# Fitting an antibody around a glycine turn on a PIN domain

The most distinctive residue of this site was a glycine. It sat in a short loop between two helices of the target, and with no side chain of its own it offered a binder mainly backbone. The target was a PIN domain nuclease from Paenibacillus agaridevorans; PIN domains are a widespread family of nucleases that typically cut RNA. The binder was an antibody Fv, a heavy-chain and a light-chain variable domain. Every structure and every outcome here was computed, and none has been checked at the bench.

Target sequence: MANRYYADTNVILRILTGDDEAQIQTLVTLFEREAIRLVVTSTVVTELCWILTKYYKFKQEDAGNALLALMEYSDVEFEEEGIIQKSLQEFKRSSLDFVDCYLSAKAIYSRLPVLTWDNDFRKLEAEFYKPEELL

Starting design: VH: DVKLQESGGGSVKLGGSLKLSCVVSGFDIYAYYMSWVRQTPEKRLELVAVIFNLINFTYYPDNVKGRFTISRDNAENTLYLQMSSLKSEDTALYYCARTESIGSGLEYWGQGTSVTVSS VL: DIQLTQSPASLAVSLGQRATISCRASQSLRGFDNYLLHWYQHKPGQPPKLLIKYESYLESGVPARFSGSGSGTDFTLNIHPVEEEDTATYYCQHTLDLPPTFGGGTKLEIK

Co-folded model of the target and the binder:
Amino acid sequence: MANRYYADTNVILRILTGDDEAQIQTLVTLFEREAIRLVVTSTVVTELCWILTKYYKFKQEDAGNALLALMEYSDVEFEEEGIIQKSLQEFKRSSLDFVDCYLSAKAIYSRLPVLTWDNDFRKLEAEFYKPEELL
Amino acid sequence: DVKLQESGGGSVKLGGSLKLSCVVSGFDIYAYYMSWVRQTPEKRLELVAVIFNLINFTYYPDNVKGRFTISRDNAENTLYLQMSSLKSEDTALYYCARTESIGSGLEYWGQGTSVTVSS
Amino acid sequence: DIQLTQSPASLAVSLGQRATISCRASQSLRGFDNYLLHWYQHKPGQPPKLLIKYESYLESGVPARFSGSGSGTDFTLNIHPVEEEDTATYYCQHTLDLPPTFGGGTKLEIK
Repeated sequence: MANRYYADTNVILRILTGDDEAQIQTLVTLFEREAIRLVVTSTVVTELCWILTKYYKFKQEDAGNALLALMEYSDVEFEEEGIIQKSLQEFKRSSLDFVDCYLSAKAIYSRLPVLTWDNDFRKLEAEFYKPEELL
Repeated sequence: DVKLQESGGGSVKLGGSLKLSCVVSGFDIYAYYMSWVRQTPEKRLELVAVIFNLINFTYYPDNVKGRFTISRDNAENTLYLQMSSLKSEDTALYYCARTESIGSGLEYWGQGTSVTVSS
Repeated sequence: DIQLTQSPASLAVSLGQRATISCRASQSLRGFDNYLLHWYQHKPGQPPKLLIKYESYLESGVPARFSGSGSGTDFTLNIHPVEEEDTATYYCQHTLDLPPTFGGGTKLEIK
């Protein structure tokens, strides 16, 4: 039975980018032994999207696809799995910030509209209003 | 003893298909990242596919995306490259290679299998 | 895509002297902790051989006469002293993002 740990952003980055061979080999060994199960929070996903696209220069499509593939791995689980999956699907297909994709997905899941002045929400699925429209 | 052995190369007409195999020994392909890299007649090296076996993620550069498919058979310890809609620029020596992750160097290579695409 | 430009395209070096091969990237190759640039030696009839990983770390079994240096966008492979068996084409490769790409290669000949 694997012990569960929250994954620090750097742990996930080693899996995805591999810029420390000894560290990735350690993680692979632990997964093979069924010693660990990783839990990834929504804030870590947000940070990963930024690091992969702005620091490492991955295209949004590639960053999104890598994180979606990680979600399918049985020894890694995500908080808000359905919301994160929908958010990453929108993120990879667009030039929109992950935070906006996440907010739209969360609004859909929760059946709440988004209140925003950001015109980018015209490109997203959630119902939204500008505050002036509610007067 | 890590060994990689490619096979399945040959001559094929434009627009044709070919499936390459890479049988490995000395390690379990499930536990490693695997790649196909080709050397063109101009001596350029180009990655054409990578699979992140642990998470089963695949990647293809734009010039082969939609035409090439990397896959594996863990029971046979074999990596595959299915090539379709072949073009003259796909003529090359095809290597399979192993690395720890996409960010690492390619530590082990096979001997290569030759693909010639002719009109 | 990140482009890697190697120079020179070819060079001839006397036995025992120094060979210097340059690789320039279109953007910084700084990863999280390391520069994600690697060097390969490719002799005809053999697969490429990884020499140096992460800019300066020698792969196991590689002679100490090979060394790597550089930072940011500018990287160098040095071979000193050059020996007969060093006749090969040398490639740099980055792995910072997808796709990982190779330089065009530098052919080294012993004169």

Residues are numbered sequentially along each chain as shown, not by an antibody scheme. The glycine is target Gly18. In the starting model the heavy chain covered it and the helices on either side, while the light chain reached toward target Tyr55 to Lys59. Each candidate below was compared with the current lead, the best design up to that point.

## The Gly18 turn and the Tyr73 side

The first candidate carried heavy-chain S101Y, in CDR-H3. Ser101 lay against target Gly18 and its side chain hydrogen-bonded to that residue's backbone. With tyrosine, predicted affinity fell, and the starting design remained the current lead. The model could not place Tyr101 with confidence, so no new contacts can be described. A likely reason is size: tyrosine is far bulkier than the serine that fitted there.

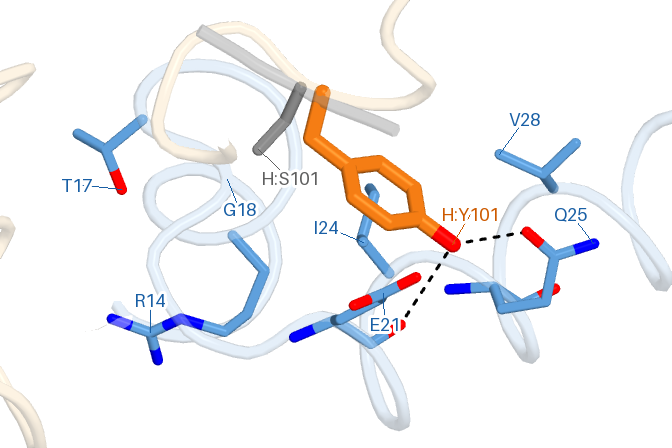
Heavy-chain S101Y near target Thr17, Gly18 and Glu21, with the old side chain in gray, the new one in orange and the target's residues in blue. In every panel, a dashed line is a polar contact in that particular model; the text goes by what most predictions agree on, which may be fewer bonds.

The next candidate paired two mutations, heavy-chain I55R in CDR-H2 and light-chain Y54F in CDR-L2. Ile55 packed against target Ala69, Leu70 and Tyr73; light-chain Tyr54 touched Asp19 and hydrogen-bonded to the backbone of Gly18. Predicted affinity fell and neither mutation was kept. Neither new side chain had a reliable position. Arginine's charge probably suited the largely nonpolar Ala69–Leu70 surface poorly, but the two changes were never separated, so the loss cannot be assigned to either.

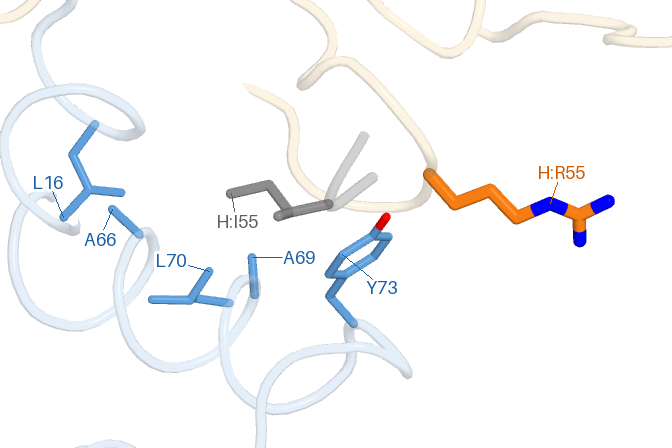
Heavy-chain I55R laid onto the earlier design's pose, near target Ala69, Leu70 and Tyr73.

## The first heavy-chain loop

Two mutations again came together: heavy-chain Y33F in CDR-H1 and light-chain Y57T in CDR-L2. Tyr33 hydrogen-bonded to the backbone of target Ile15, whereas light-chain Tyr57 had no steady contact with the target. Predicted affinity rose, and both mutations passed into the current lead. Phe33 now packed on Thr17, and Thr57 still touched nothing steadily. Nearby, heavy-chain Tyr30 came to rest on Glu32, and Ser101 exchanged its bond to the Gly18 backbone for one to Asp19. Phe33 may have gained from being less polar, but the pairing leaves the credit shared.

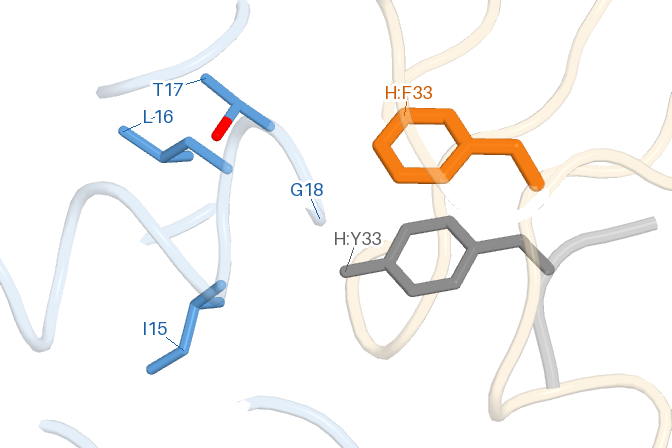
Heavy-chain Y33F near target Ile15, Leu16, Thr17 and Gly18.

Heavy-chain Y30G followed, also in CDR-H1. Tyr30 packed on target Val28 and Glu32 and hydrogen-bonded to Glu32. The mutation lowered predicted affinity, so Tyr30 stayed. Gly30 made no steady contact, and the bond between Ser101 and Asp19 disappeared as well. The simplest inference is that glycine has no side chain with which to replace tyrosine's ring or its hydrogen bond.

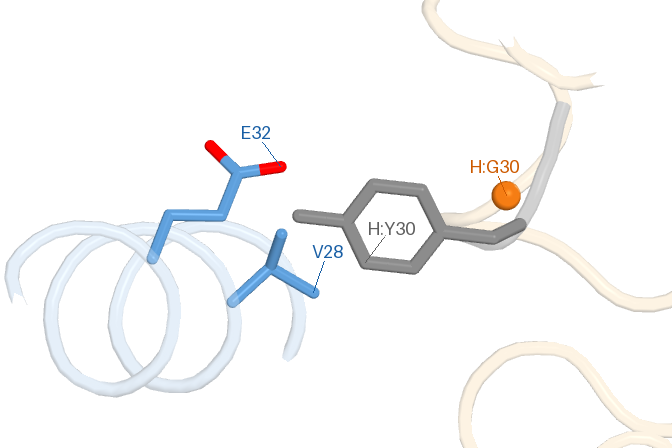
Heavy-chain Y30G near target Val28 and Glu32.

## Beside Asp62 and Glu21

Heavy-chain Y59D changed a CDR-H2 residue whose ring packed on target Asp62. Predicted affinity fell, and the current lead was unchanged. The position of Asp59 was too uncertain to read contacts from. Charge offers a probable explanation, since the mutation set one acid facing another and removed an aromatic ring.

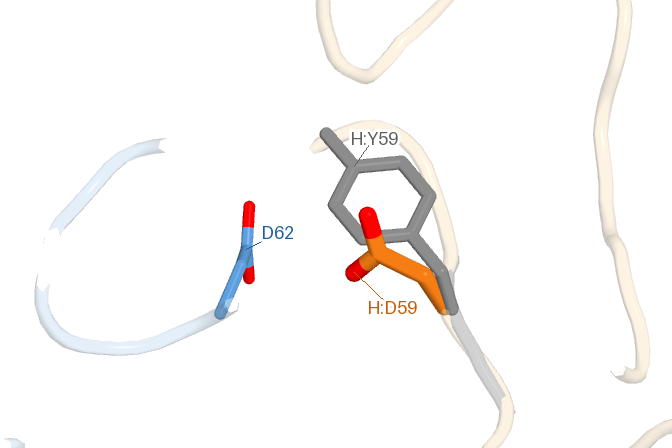
Heavy-chain Y59D near target Asp62.

In CDR-H3, heavy-chain E100V replaced an acid that lay against target Glu21, another acid. For this candidate predicted affinity rose, and Val100 joined the current lead. Valine still packed on Glu21, while a light-chain contact between Leu98 and Asp62 was lost. Relief of the repulsion between two negative charges is the likely gain.

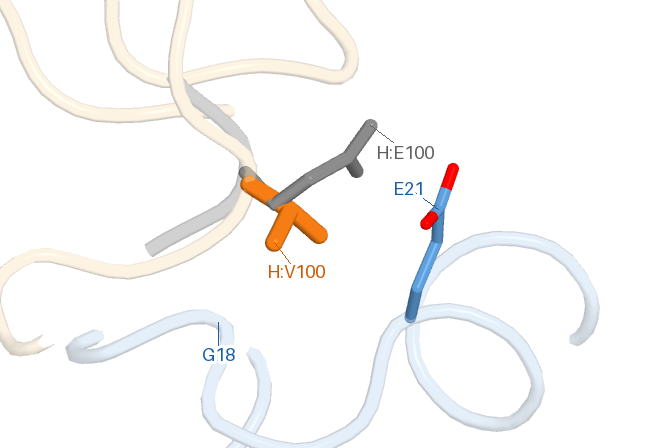
Heavy-chain E100V near target Gly18 and Glu21.

## Lys57 and the neighbouring helix

Light-chain L96Y altered a CDR-L3 residue that only grazed target Tyr56 and Lys57. Predicted affinity held about level, and the current lead kept Leu96. Tyr96 packed more definitely on Lys57, yet this brought no clear benefit. Perhaps either side chain is nonpolar enough to serve at this spot.

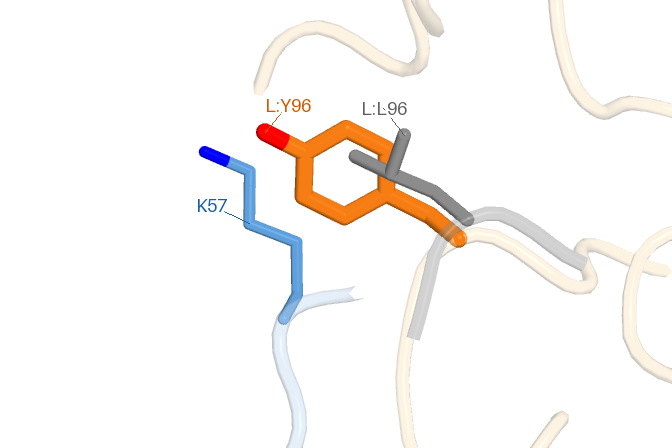
Light-chain L96Y near target Lys57.

Heavy-chain F57L came next, in CDR-H2, where Phe57 packed on target Asp62, Asn65 and Ala66. Predicted affinity dropped steeply, and Phe57 was retained. Leu57 could not be placed reliably. Leucine is also greasy, so the loss probably reflects the missing size and flat ring of phenylalanine rather than polarity.

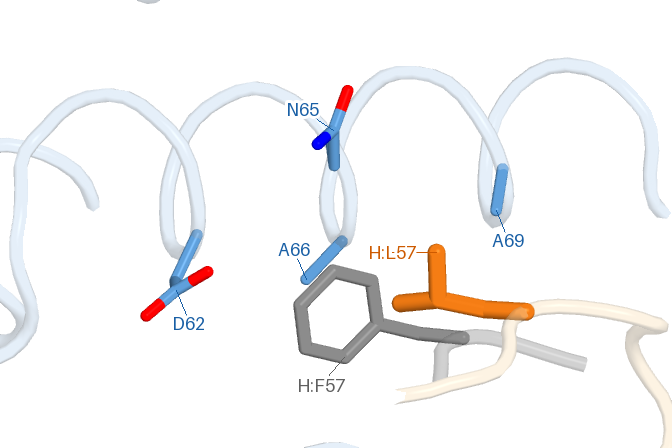
Heavy-chain F57L near target Asp62, Asn65, Ala66 and Ala69.

## Around Asp19 and Val28

The next candidate returned to CDR-H3 with heavy-chain S101N. In the current lead Ser101 hydrogen-bonded to target Asp19. Asparagine brought predicted affinity down, and serine stayed. Asn101 packed on Gly18 and Asp19 but no longer showed the hydrogen bond; elsewhere, Tyr30 gained one to Tyr73. The lost bond may have mattered more than the added packing, or the larger side chain may simply have fitted less well.

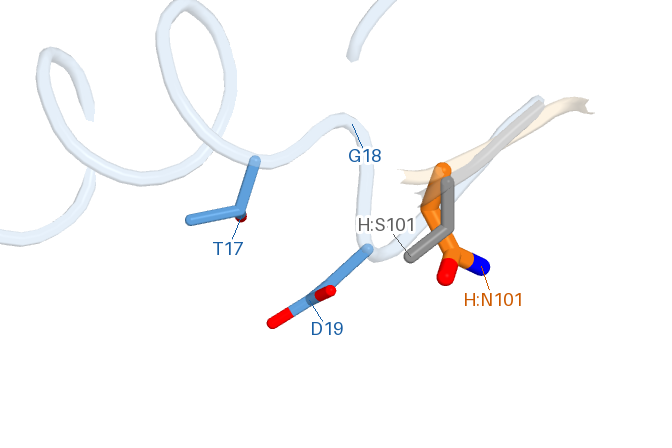
Heavy-chain S101N near target Thr17, Gly18 and Asp19.

Heavy-chain A31L enlarged a small CDR-H1 residue that packed on target Val28. Predicted affinity declined, so Ala31 remained in the current lead. Leu31 touched both Val28 and Glu32, but heavy-chain Leu54 lost its contact with Phe31. The extra bulk may have disturbed its neighbour, making a larger local contact a poorer overall fit.

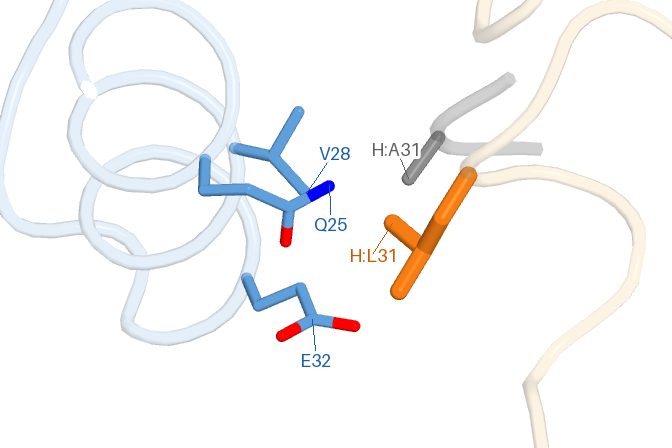
Heavy-chain A31L near target Gln25, Val28 and Glu32.

## The Tyr56 to Phe58 stretch

Light-chain D97R reversed the charge of a CDR-L3 residue that lay only lightly against target Lys57. The fall in predicted affinity was large, and Asp97 was kept. No dependable position emerged for Arg97. Two positive charges close together would repel, which is the probable cause.

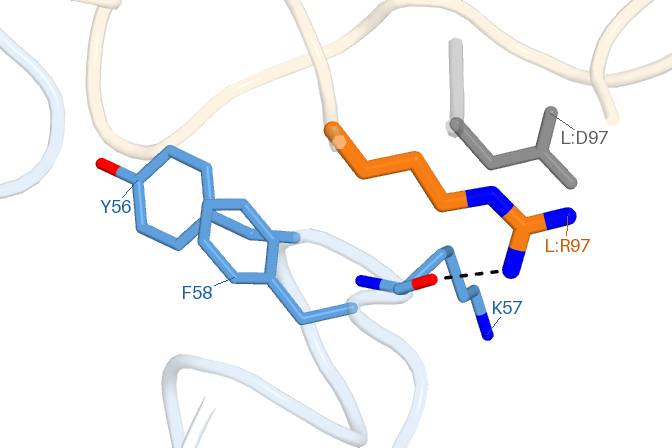
Light-chain D97R near target Tyr56, Lys57 and Phe58.

Heavy-chain G103Q gave a side chain to a CDR-H3 glycine that had made only slight contact with target Asp19. Predicted affinity went up, and Gln103 entered the current lead. Glutamine packed on Tyr56, although Leu54 again lost its touch on Phe31. The longer side chain probably helped by reaching a part of the target that glycine could not.

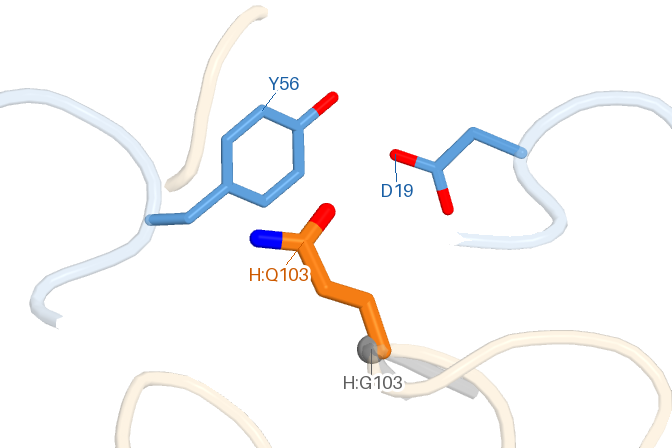
Heavy-chain G103Q near target Asp19 and Tyr56.

## From Ile24 across to Phe58

Heavy-chain L54Y changed a CDR-H2 residue packed among target Ile15, Ile24, Val28 and Tyr73. Predicted affinity fell sharply, leaving Leu54 in place. Of those four contacts, Tyr54 kept only the one with Val28. Tyrosine's larger, more polar side chain was probably a poor match for a space that leucine had filled.

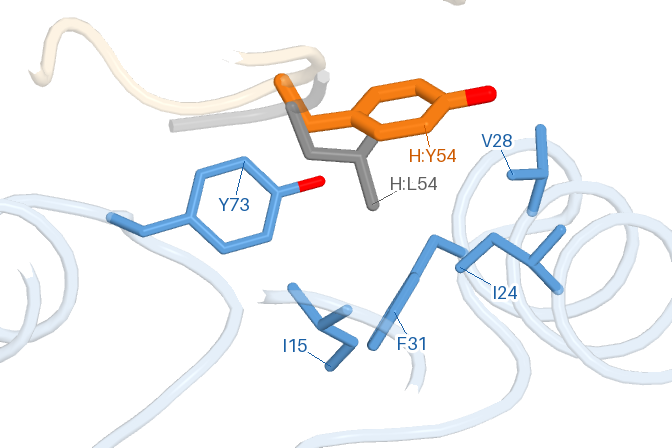
Heavy-chain L54Y near target Ile15, Ile24, Val28, Phe31 and Tyr73.

Heavy-chain F52Y, also in CDR-H2, altered a ring that packed on target Phe58. Its predicted affinity was lower, and Phe52 stayed. Tyr52 instead packed on Ile15 and Leu16 and hydrogen-bonded to the backbone of Ile15, while Phe57 lost its contact with Asp62. These contacts do not settle the matter, because the mutation gained as well as lost; the absent ring-to-ring contact with Phe58 is one possible reason.

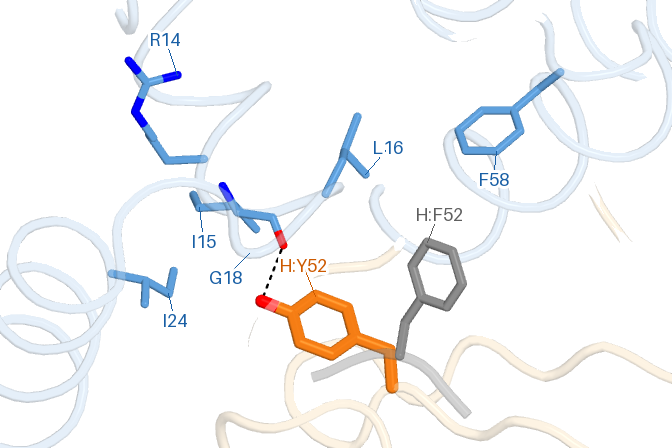
Heavy-chain F52Y near target Ile15, Leu16 and Phe58.

## The helix end at Ile15 to Thr17

Heavy-chain F33T revisited CDR-H1, where Phe33 packed on target Thr17. Predicted affinity fell and the current lead kept phenylalanine. Thr33 had no steady contact, even though heavy-chain Tyr32 newly packed on Glu21 and Asn53 bonded to the backbone of Ile15. Threonine is smaller and more polar, so it probably could not replace the greasy surface of phenylalanine.

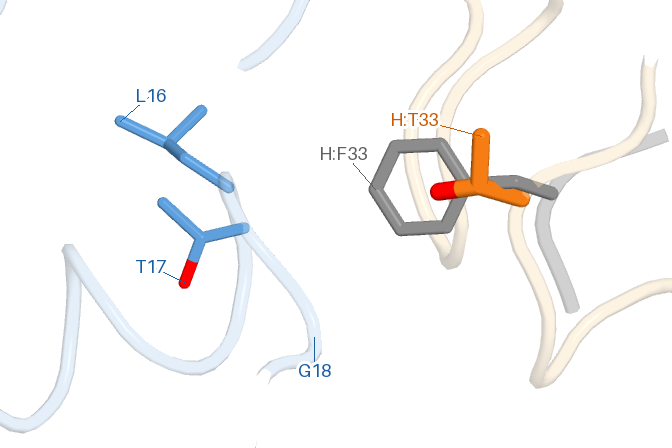
Heavy-chain F33T near target Leu16, Thr17 and Gly18.

Heavy-chain N53R lengthened a CDR-H2 side chain that just brushed target Ile15 and Ile24. Predicted affinity rose, and Arg53 became part of the current lead. Its side chain hydrogen-bonded to the backbone of Arg14, Ile15 and Gly18 and packed on Ile24. Some contacts were given up, including Phe33 on Thr17 and Ser101 to Asp19. Arginine's length and several polar groups plausibly let it serve more of this exposed backbone than asparagine could.

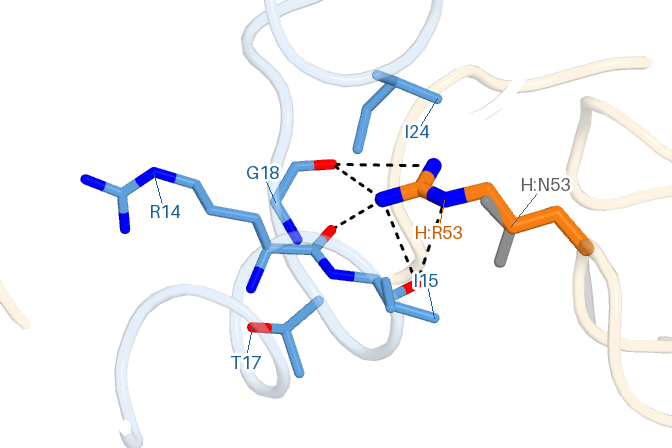
Heavy-chain N53R near target Arg14, Ile15, Gly18 and Ile24.

Heavy-chain F33L then tested the same CDR-H1 position, where Phe33 now made only faint contact with target Ile15 and Leu16. Predicted affinity was essentially unchanged, and the current lead kept Phe33. Leu33 had no steady contact, though Phe52, Arg53 and Leu54 picked up packing nearby. With so little contact at stake, one nonpolar side chain may have been as good as the other.

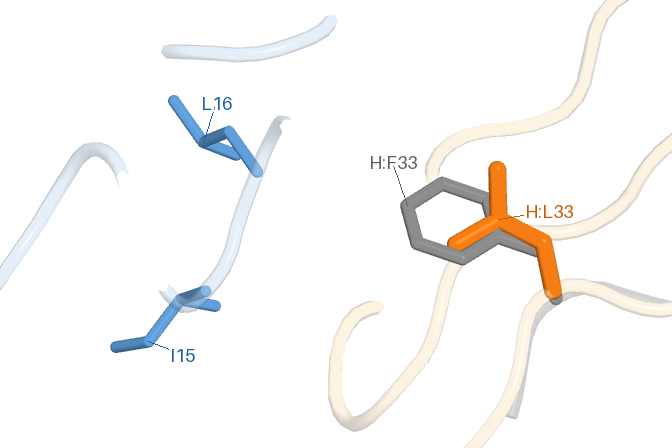
Heavy-chain F33L near target Ile15 and Leu16.

The overall best was therefore the lead that gained N53R. It carried heavy-chain Y33F, N53R, E100V and G103Q with light-chain Y57T, and its predicted affinity was far above that of the starting design.

Best design: VH: DVKLQESGGGSVKLGGSLKLSCVVSGFDIYAYFMSWVRQTPEKRLELVAVIFRLINFTYYPDNVKGRFTISRDNAENTLYLQMSSLKSEDTALYYCARTVSIQSGLEYWGQGTSVTVSS VL: DIQLTQSPASLAVSLGQRATISCRASQSLRGFDNYLLHWYQHKPGQPPKLLIKYESTLESGVPARFSGSGSGTDFTLNIHPVEEEDTATYYCQHTLDLPPTFGGGTKLEIK

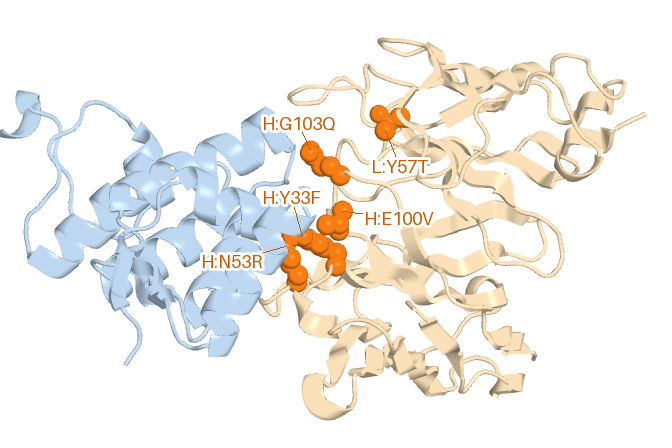
The whole final complex, with the target in pale blue, the binder in pale orange and the side chains that differ from the start as orange spheres.

## What this target wants from a binder

The predictions favor a heavy chain that carries most of the interface with nonpolar and aromatic side chains. In CDR-H2, Phe57 belongs against Asp62, Asn65 and Ala66, Leu54 beside Val28 and Tyr73, and Phe52 against Phe58; no substitute tried at these positions matched them. Tyr59 is favored over an acid beside Asp62. Ile55 looks suited to Ala69, Leu70 and Tyr73, but its replacement was tested only alongside a light-chain change.

In CDR-H1, Tyr30 should keep its hold on Val28 and Glu32, and Ala31 should stay small. Position 33 favors a nonpolar residue: phenylalanine and leucine scored alike, and threonine did worse.

Around Gly18, the predictions favor a long arginine at heavy-chain 53 to reach exposed backbone and a small serine at 101. Valine suits position 100 beside Glu21, and glutamine at 103 can reach Tyr56. On the light chain, position 96 tolerates leucine or tyrosine, while Asp97 suits the surroundings of Lys57.

What to avoid follows from the same pattern: acids facing Glu21 or Asp62, a positive charge beside Lys57, and extra bulk where a small residue already fits. New contacts alone are a poor guide, since several candidates gained some and were still predicted to bind less well.